Substitutions in a minibinder against Acinetobacter TusB

The starting design is a 91-residue minibinder that lays one strand and one helix against TusB, a sulfurtransferase complex subunit from Acinetobacter. None of these binders has been made or assayed, so all structures and binding effects are predictions.

Target sequence: MTDKTLFLVQSDYSSAPQALSKLQKIYSPEDTIVLMGEAVLYFSVEWLKECASLYILRTDTELLIEKLPDFIDLIDYLKFADIILQFNRCIRLK

Starting design: MSVKEKIELSKKKFKELEQAMFNEIKKKYGDKSEEYRPTIELPDPDDDSPIQVVRFNFPKIPKNKKIKQLLGKLFIEYANLLREYYKEKKQ

The two are predicted to dock like this:
Amino acid sequence: MTDKTLFLVQSDYSSAPQALSKLQKIYSPEDTIVLMGEAVLYFSVEWLKECASLYILRTDTELLIEKLPDFIDLIDYLKFADIILQFNRCIRLK
Amino acid sequence: MSVKEKIELSKKKFKELEQAMFNEIKKKYGDKSEEYRPTIELPDPDDDSPIQVVRFNFPKIPKNKKIKQLLGKLFIEYANLLREYYKEKKQ
């Protein structure tokens, strides 16, 4: 069985580009990415368009002035829990 | 609000959510509630790694909607707590 990883990108605005660059190198197609906090401002980073499972919490969209593209799914706490339950490990990028 | 104050607030929110989730698990599953109690393996706060690994285990997956909503909130508050510890360490 393939071990899949839940990635939480919770970096601050200045650190998020480096965190996303590192994530690009370790990300696998089975993995899920959740952008959180100030990191959501980098939703337009090009390689993220290739991610099958990319999420942003509805509560974090208050930082955004524009509508998110369709490839990013907005989730509430219930959907977030359903995602968490699919994994046995989570990596938080700082 | 100071980093120290943010940490204490996050600890309080985390404890309240954890207790609420456990109360709902006990309410739903009674004598079997421990079978649904998750375990979370916390990273060492002194770990200098740029990547913080959290391992968790759900012995049985709850189907109750309210328990799942509390789990989602709990993970967010856990992530917030880790972020605040990291900020304090950088000071």
């Amino acid at each position: 069985m393939t071990d899949k990883t839940l990635f939480l990108v919770q970096s601050d605005y200045s650190s998020a580009p480096q965190a996303l660059s590192k994530l690009q190198k370790i990300y696998s197609p089975e993995d899920t990415i959740v952008l959180m906090g100030e990191a959501v401002l980098y939703f337009s980073v090009e390689w993220l368009k290739e991610c099958a499972s990319l999420y942003i919490l509805r509560t974090d969209t208050e930082l955004l002035i524009e509508k998110l593209p369709d490839f990013i799914d907005l989730i509430d706490y219930l959907k977030f829990a359903d995602i968490i339950l699919q994994f046995n490990r989570c990596i938080r990028l700082k | 609000m100071s980093v120290k104050e943010k940490i204490e607030l996050s600890k309080k929110k985390f404890k309240e959510l954890e207790q609420a989730m456990f109360n709902e698990i006990k309410k739903k599953y009674g004598d079997k509630s421990e079978e649904y109690r998750p375990t979370i393996e916390l990273p060492d706060p002194d770990d200098d790694s740029p990547i913080q690994v959290v391992r968790f285990n759900f012995p049985k997956i709850p189907k109750n909607k309210k328990i799942k909503q509390l789990l989602g909130k709990l993970f967010i508050e856990y992530a917030n707590l880790l972020r605040e510890y990291y900020k304090e360490k950088k000071q």

The binder's second strand pairs with the target's C-terminal stretch, with backbone hydrogen bonds from binder Q52, V54 and F56 to target R92, C90 and N88, respectively. Its third helix sets L71, F75 and I76 against a hydrophobic face formed by target Y77, F80, A81, I84 and L85, while binder K68 makes a salt bridge with target D82. Each candidate is one substitution in the incumbent, the best design so far, and is compared with it.

Candidate 1. Applied to the starting design, F75H is predicted to disfavor binding and is dropped. Histidine meets target F80 and I84 as phenylalanine does, but a polar ring probably suits this hydrophobic patch less well. Binder F56 also loses touch with target I84 and F87.

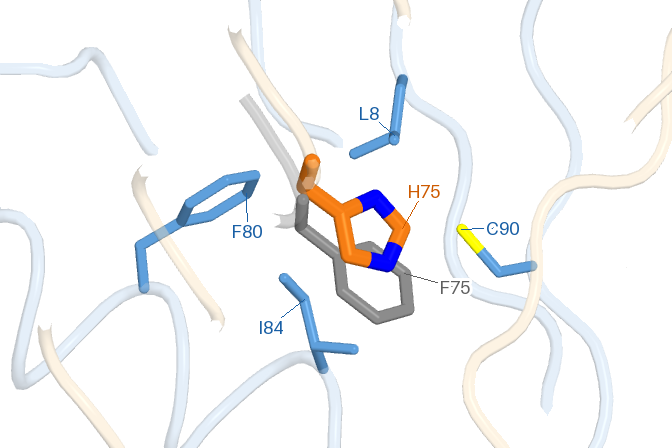
F75H near target L8, F80, I84 and C90, with the old side chain gray, the new one orange and target residues blue. Here and below, any dashes link polar atoms that lie close in one sampled model; a bond that most other predictions lack is treated as absent in the text.

Candidate 2. With D47N introduced, predicted affinity holds steady, and the incumbent stays. Aspartate and asparagine both only graze target K94 from this binder loop, so the negative charge appears to contribute little.

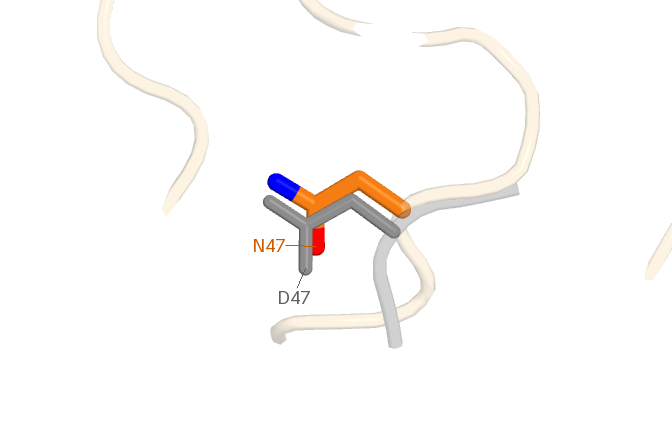
D47N, with no target residue close enough to be drawn.

Candidate 3. Assuming the binder acquires I61V, the complex is expected to be about as stable as before. This loop residue rests against target L85, and valine, one carbon smaller, still reaches it. The incumbent keeps I61.

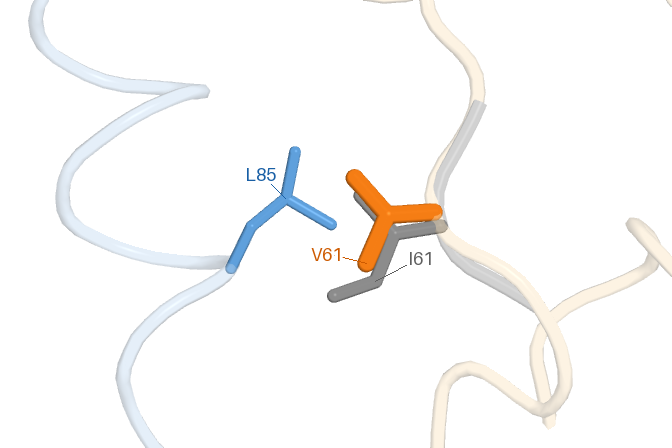
I61V beside target L85.

Candidate 4. Should I76F be adopted, the target is predicted to be held about equally tightly. From the third helix, both side chains touch target L57 and Y77, but the ring trades target F80 for M36 and T59. The gains and the loss may cancel, and I76 stays.

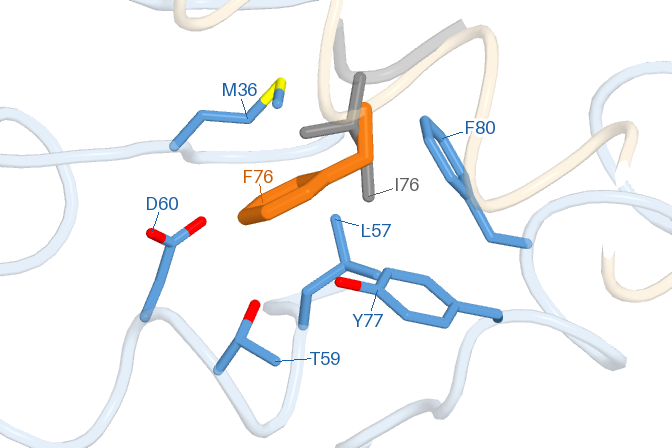
I76F among target M36, L57, T59, D60, Y77 and F80.

Candidate 5. Applied to the incumbent, R83S is computed to be binding-neutral and is not kept. Arginine, late in the third helix, lies against target Q10, whereas serine only brushes target Q10 and R92. The long side chain seems dispensable in this design.

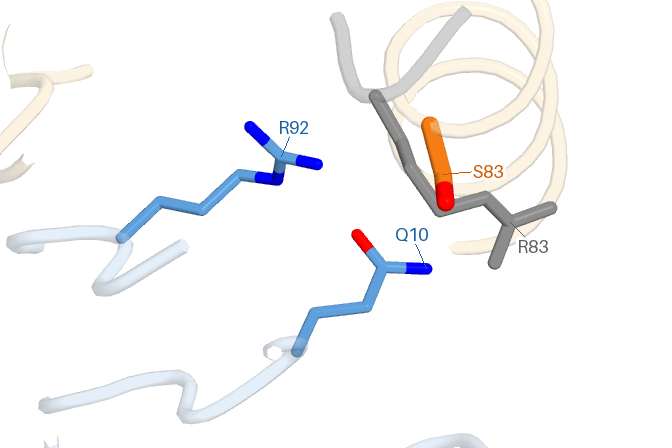
R83S near target Q10 and R92.

Candidate 6. With L71M introduced, predicted affinity falls, so L71 stays. Leucine sits against A81 and L85 on the target helix. The methionine variant cannot be placed reliably, which leaves no new contacts to explain the result, though a branched side chain may fit here better than a flexible one.

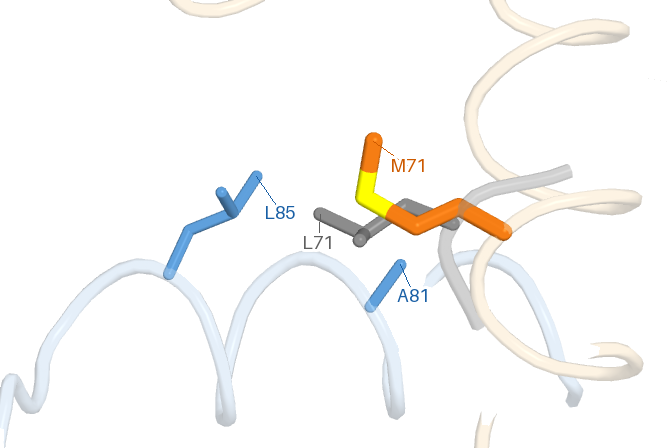
L71M beside target A81 and L85.

Candidate 7. Assuming the binder acquires R55V, the modelled complex is about as stable as before. Arginine on the binder strand puts a positive charge near target R89. Valine removes it but hardly reaches target N88 and R89, suggesting that the repulsion costs little. R55 remains.

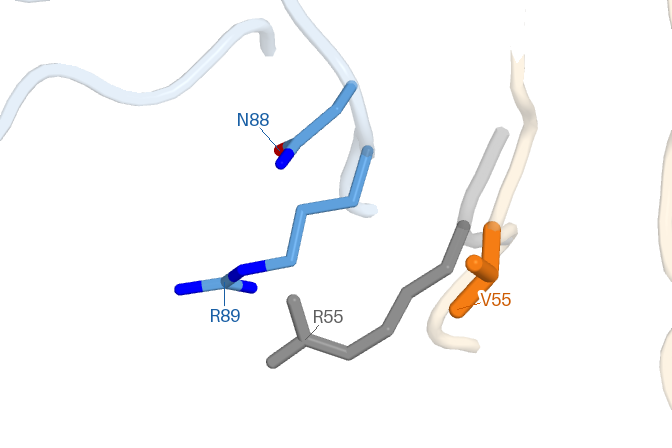
R55V near target N88 and R89.

Candidate 8. Should F75V be adopted, the predicted hold on the target is about equally tight. Valine maintains nonpolar contact with target F80 and I84, which apparently suffices here. Binder I76 gains target M36, while binder F56 loses target F87 and N88, including the backbone hydrogen bond. F75 stays.

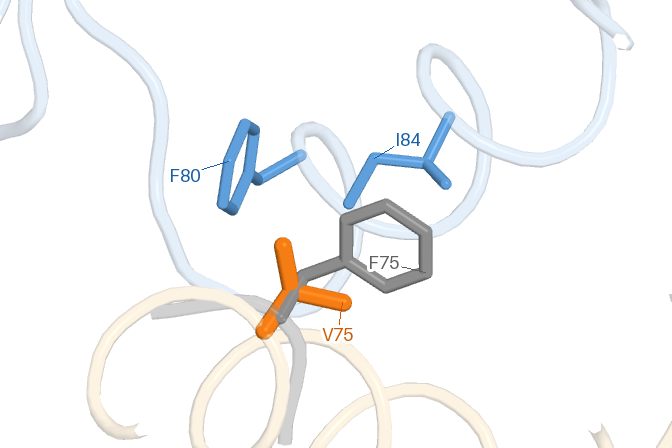
F75V beside target F80 and I84.

Candidate 9. Applied to the incumbent, F56M is predicted to favor binding strongly, and this candidate becomes the incumbent. Methionine gives up the ring's contact with target I84 but still lies along target F87 through C90 and keeps the backbone bond to N88. Binder L71 now reaches target I84, binder F75 reaches target C90, and binder V53 reaches target R89. A slimmer, flexible side chain plausibly lets both strand and helix settle more closely.

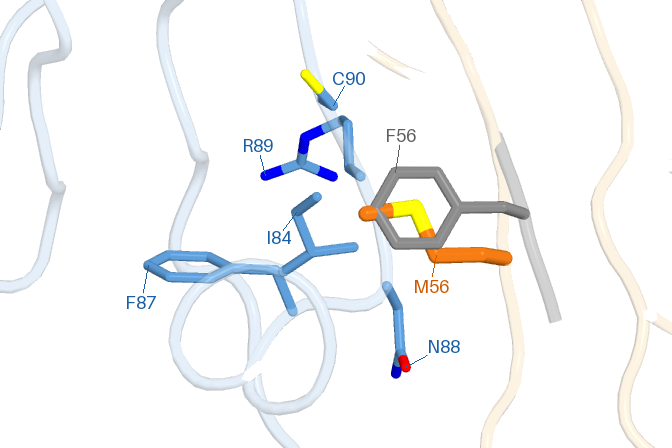
F56M among target I84, F87, N88, R89 and C90.

Candidate 10. With Q69E introduced, predicted affinity falls sharply, and the substitution is dropped. Either residue touches target L78 from the third helix, but binder I61 loses target L85 and binder L71 loses target I84. A negative charge may be costly beside a hydrophobic residue, on a target helix that also carries D82.

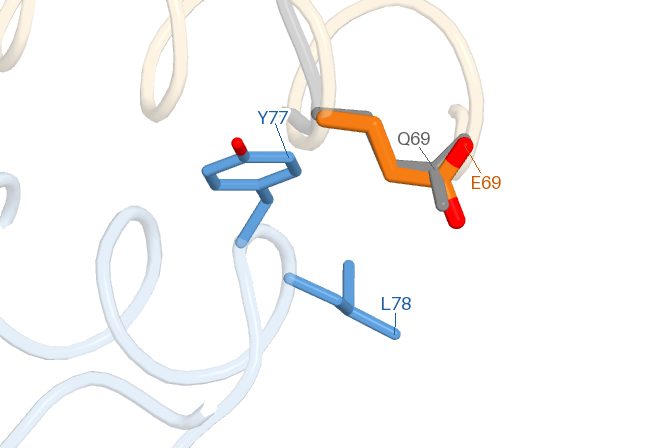
Q69E near target Y77 and L78.

Candidate 11. Assuming the binder acquires K65R, the complex is expected to be much less stable, so K65 stays. Early in the third helix, lysine and arginine both lean on target L78 and carry the same charge. The contacts do not explain the loss.

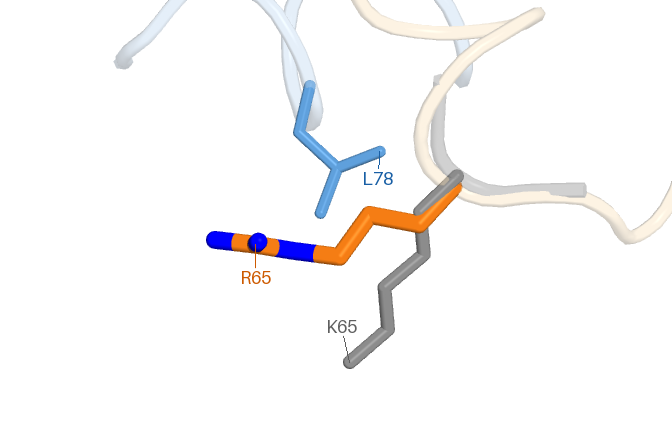
K65R beside target L78.

Candidate 12. Should F75M be adopted, the target is predicted to be held far more weakly. The incumbent's phenylalanine spans target F80, I84 and C90, and methionine retains only I84. The binder strand also loses contacts with target R89 and I91, despite gains elsewhere. With binder M56 present, the ring may matter more for filling the space between strand and helix. F75 stays.

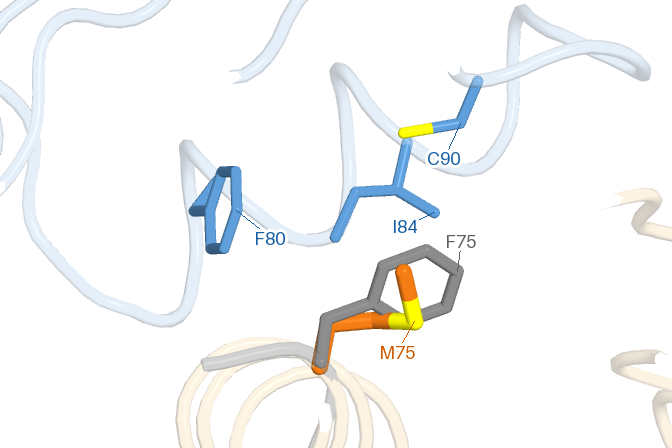
F75M near target F80, I84 and C90.

Candidate 13. Applied to the incumbent, V54Y is computed to favor binding and is carried forward alongside F56M. Tyrosine preserves the strand's backbone hydrogen bond to target C90 and adds side-chain packing against that residue. The extra buried surface probably outweighs the contacts lost between binder V53 and target R89 and I91, and between binder I76 and target M36.

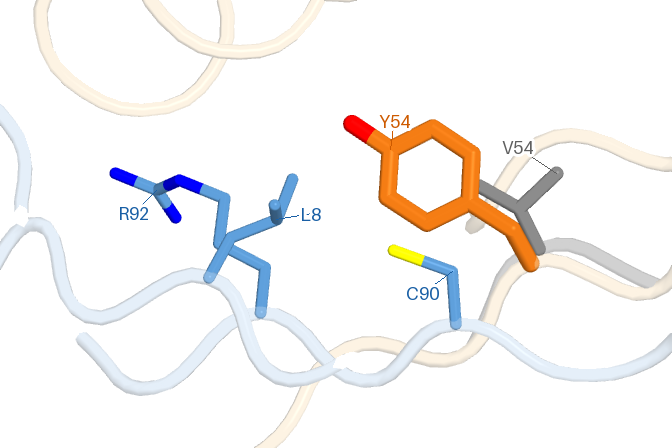
V54Y near target L8, C90 and R92.

Candidate 14. With F75K introduced, modelled affinity drops steeply, and the incumbent stands. Lysine reaches target F80, I84 and C90 just as phenylalanine does, but likely pays for bringing a charge into nonpolar surroundings. Binder M56 also loses its packing against target F87, N88 and R89.

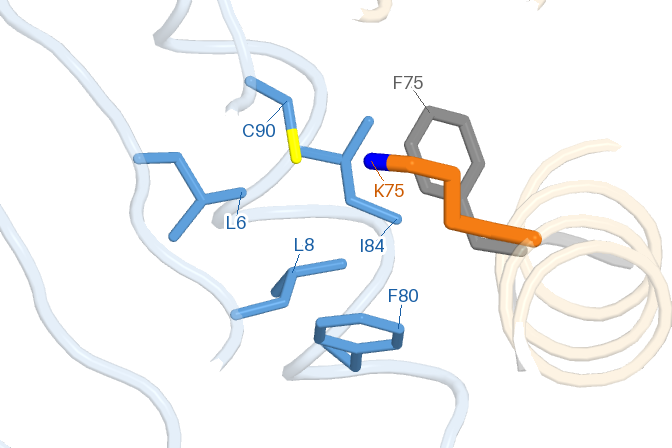
F75K among target L6, L8, F80, I84 and C90.

Candidate 15. Assuming the binder acquires P62Y, the predicted stability of the complex is about the same. The loop proline rests on target L85, which tyrosine only skims. Other contacts shift in ways that may balance out: binder K60 gains a backbone hydrogen bond to target Q86, for example, while binder I61 loses target L85. P62 remains.

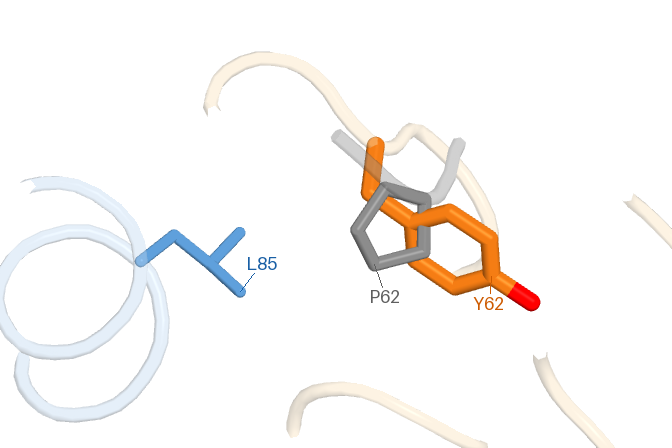
P62Y beside target L85.

Candidate 16. Should Q69M be adopted, the target is expected to be held about as tightly. Methionine keeps glutamine's contact with target L78 and adds target Y77, without evident benefit. This helix position appears to tolerate either uncharged side chain, and Q69 stays.

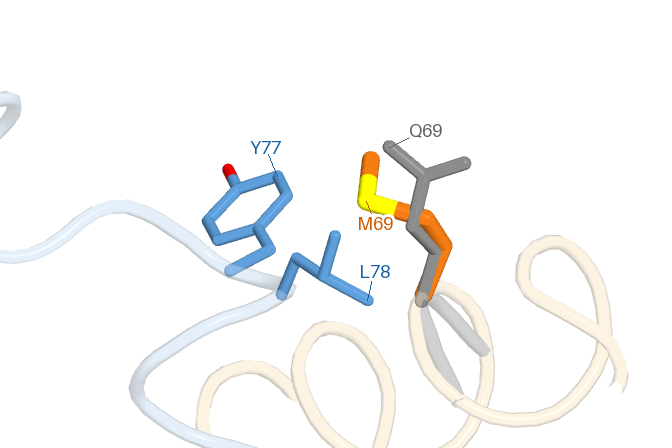
Q69M near target Y77 and L78.

The best design overall is candidate 13, which carries F56M and V54Y. It is predicted to bind far better than the starting design, and its interface is modelled with confidence.

Final design: MSVKEKIELSKKKFKELEQAMFNEIKKKYGDKSEEYRPTIELPDPDDDSPIQVYRMNFPKIPKNKKIKQLLGKLFIEYANLLREYYKEKKQ

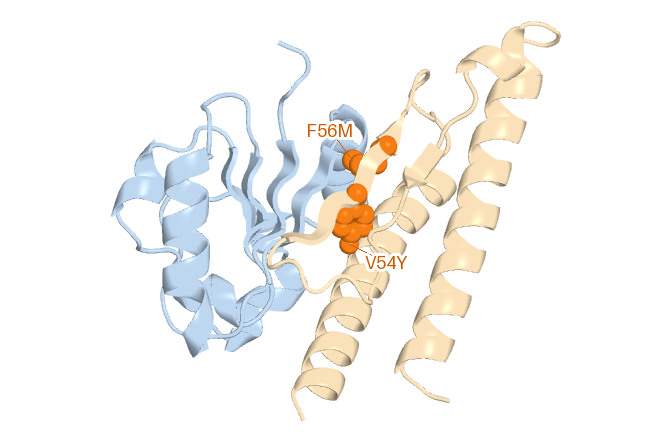
The final complex, with the target pale blue, the binder pale orange and the side chains changed by V54Y and F56M as orange spheres.

Against TusB, the predictions favor a binder strand paired with the target backbone at N88, C90 and R92, beside a helix that covers the target's hydrophobic face from Y77 to L85. On the binder strand, they prefer flexible methionine to phenylalanine at 56, and the larger tyrosine to valine at 54. On the binder helix, they favor lysine at 65, an uncharged residue at 69, leucine at 71 and phenylalanine at 75, although valine at 75 is tolerated in the starting design. Binder positions 47, 55, 61, 62, 76 and 83 each accept the one alternative tried, without gain. The choices predicted to weaken binding, and so best avoided, are histidine, lysine or methionine at 75, methionine at 71, glutamate at 69 and arginine at 65.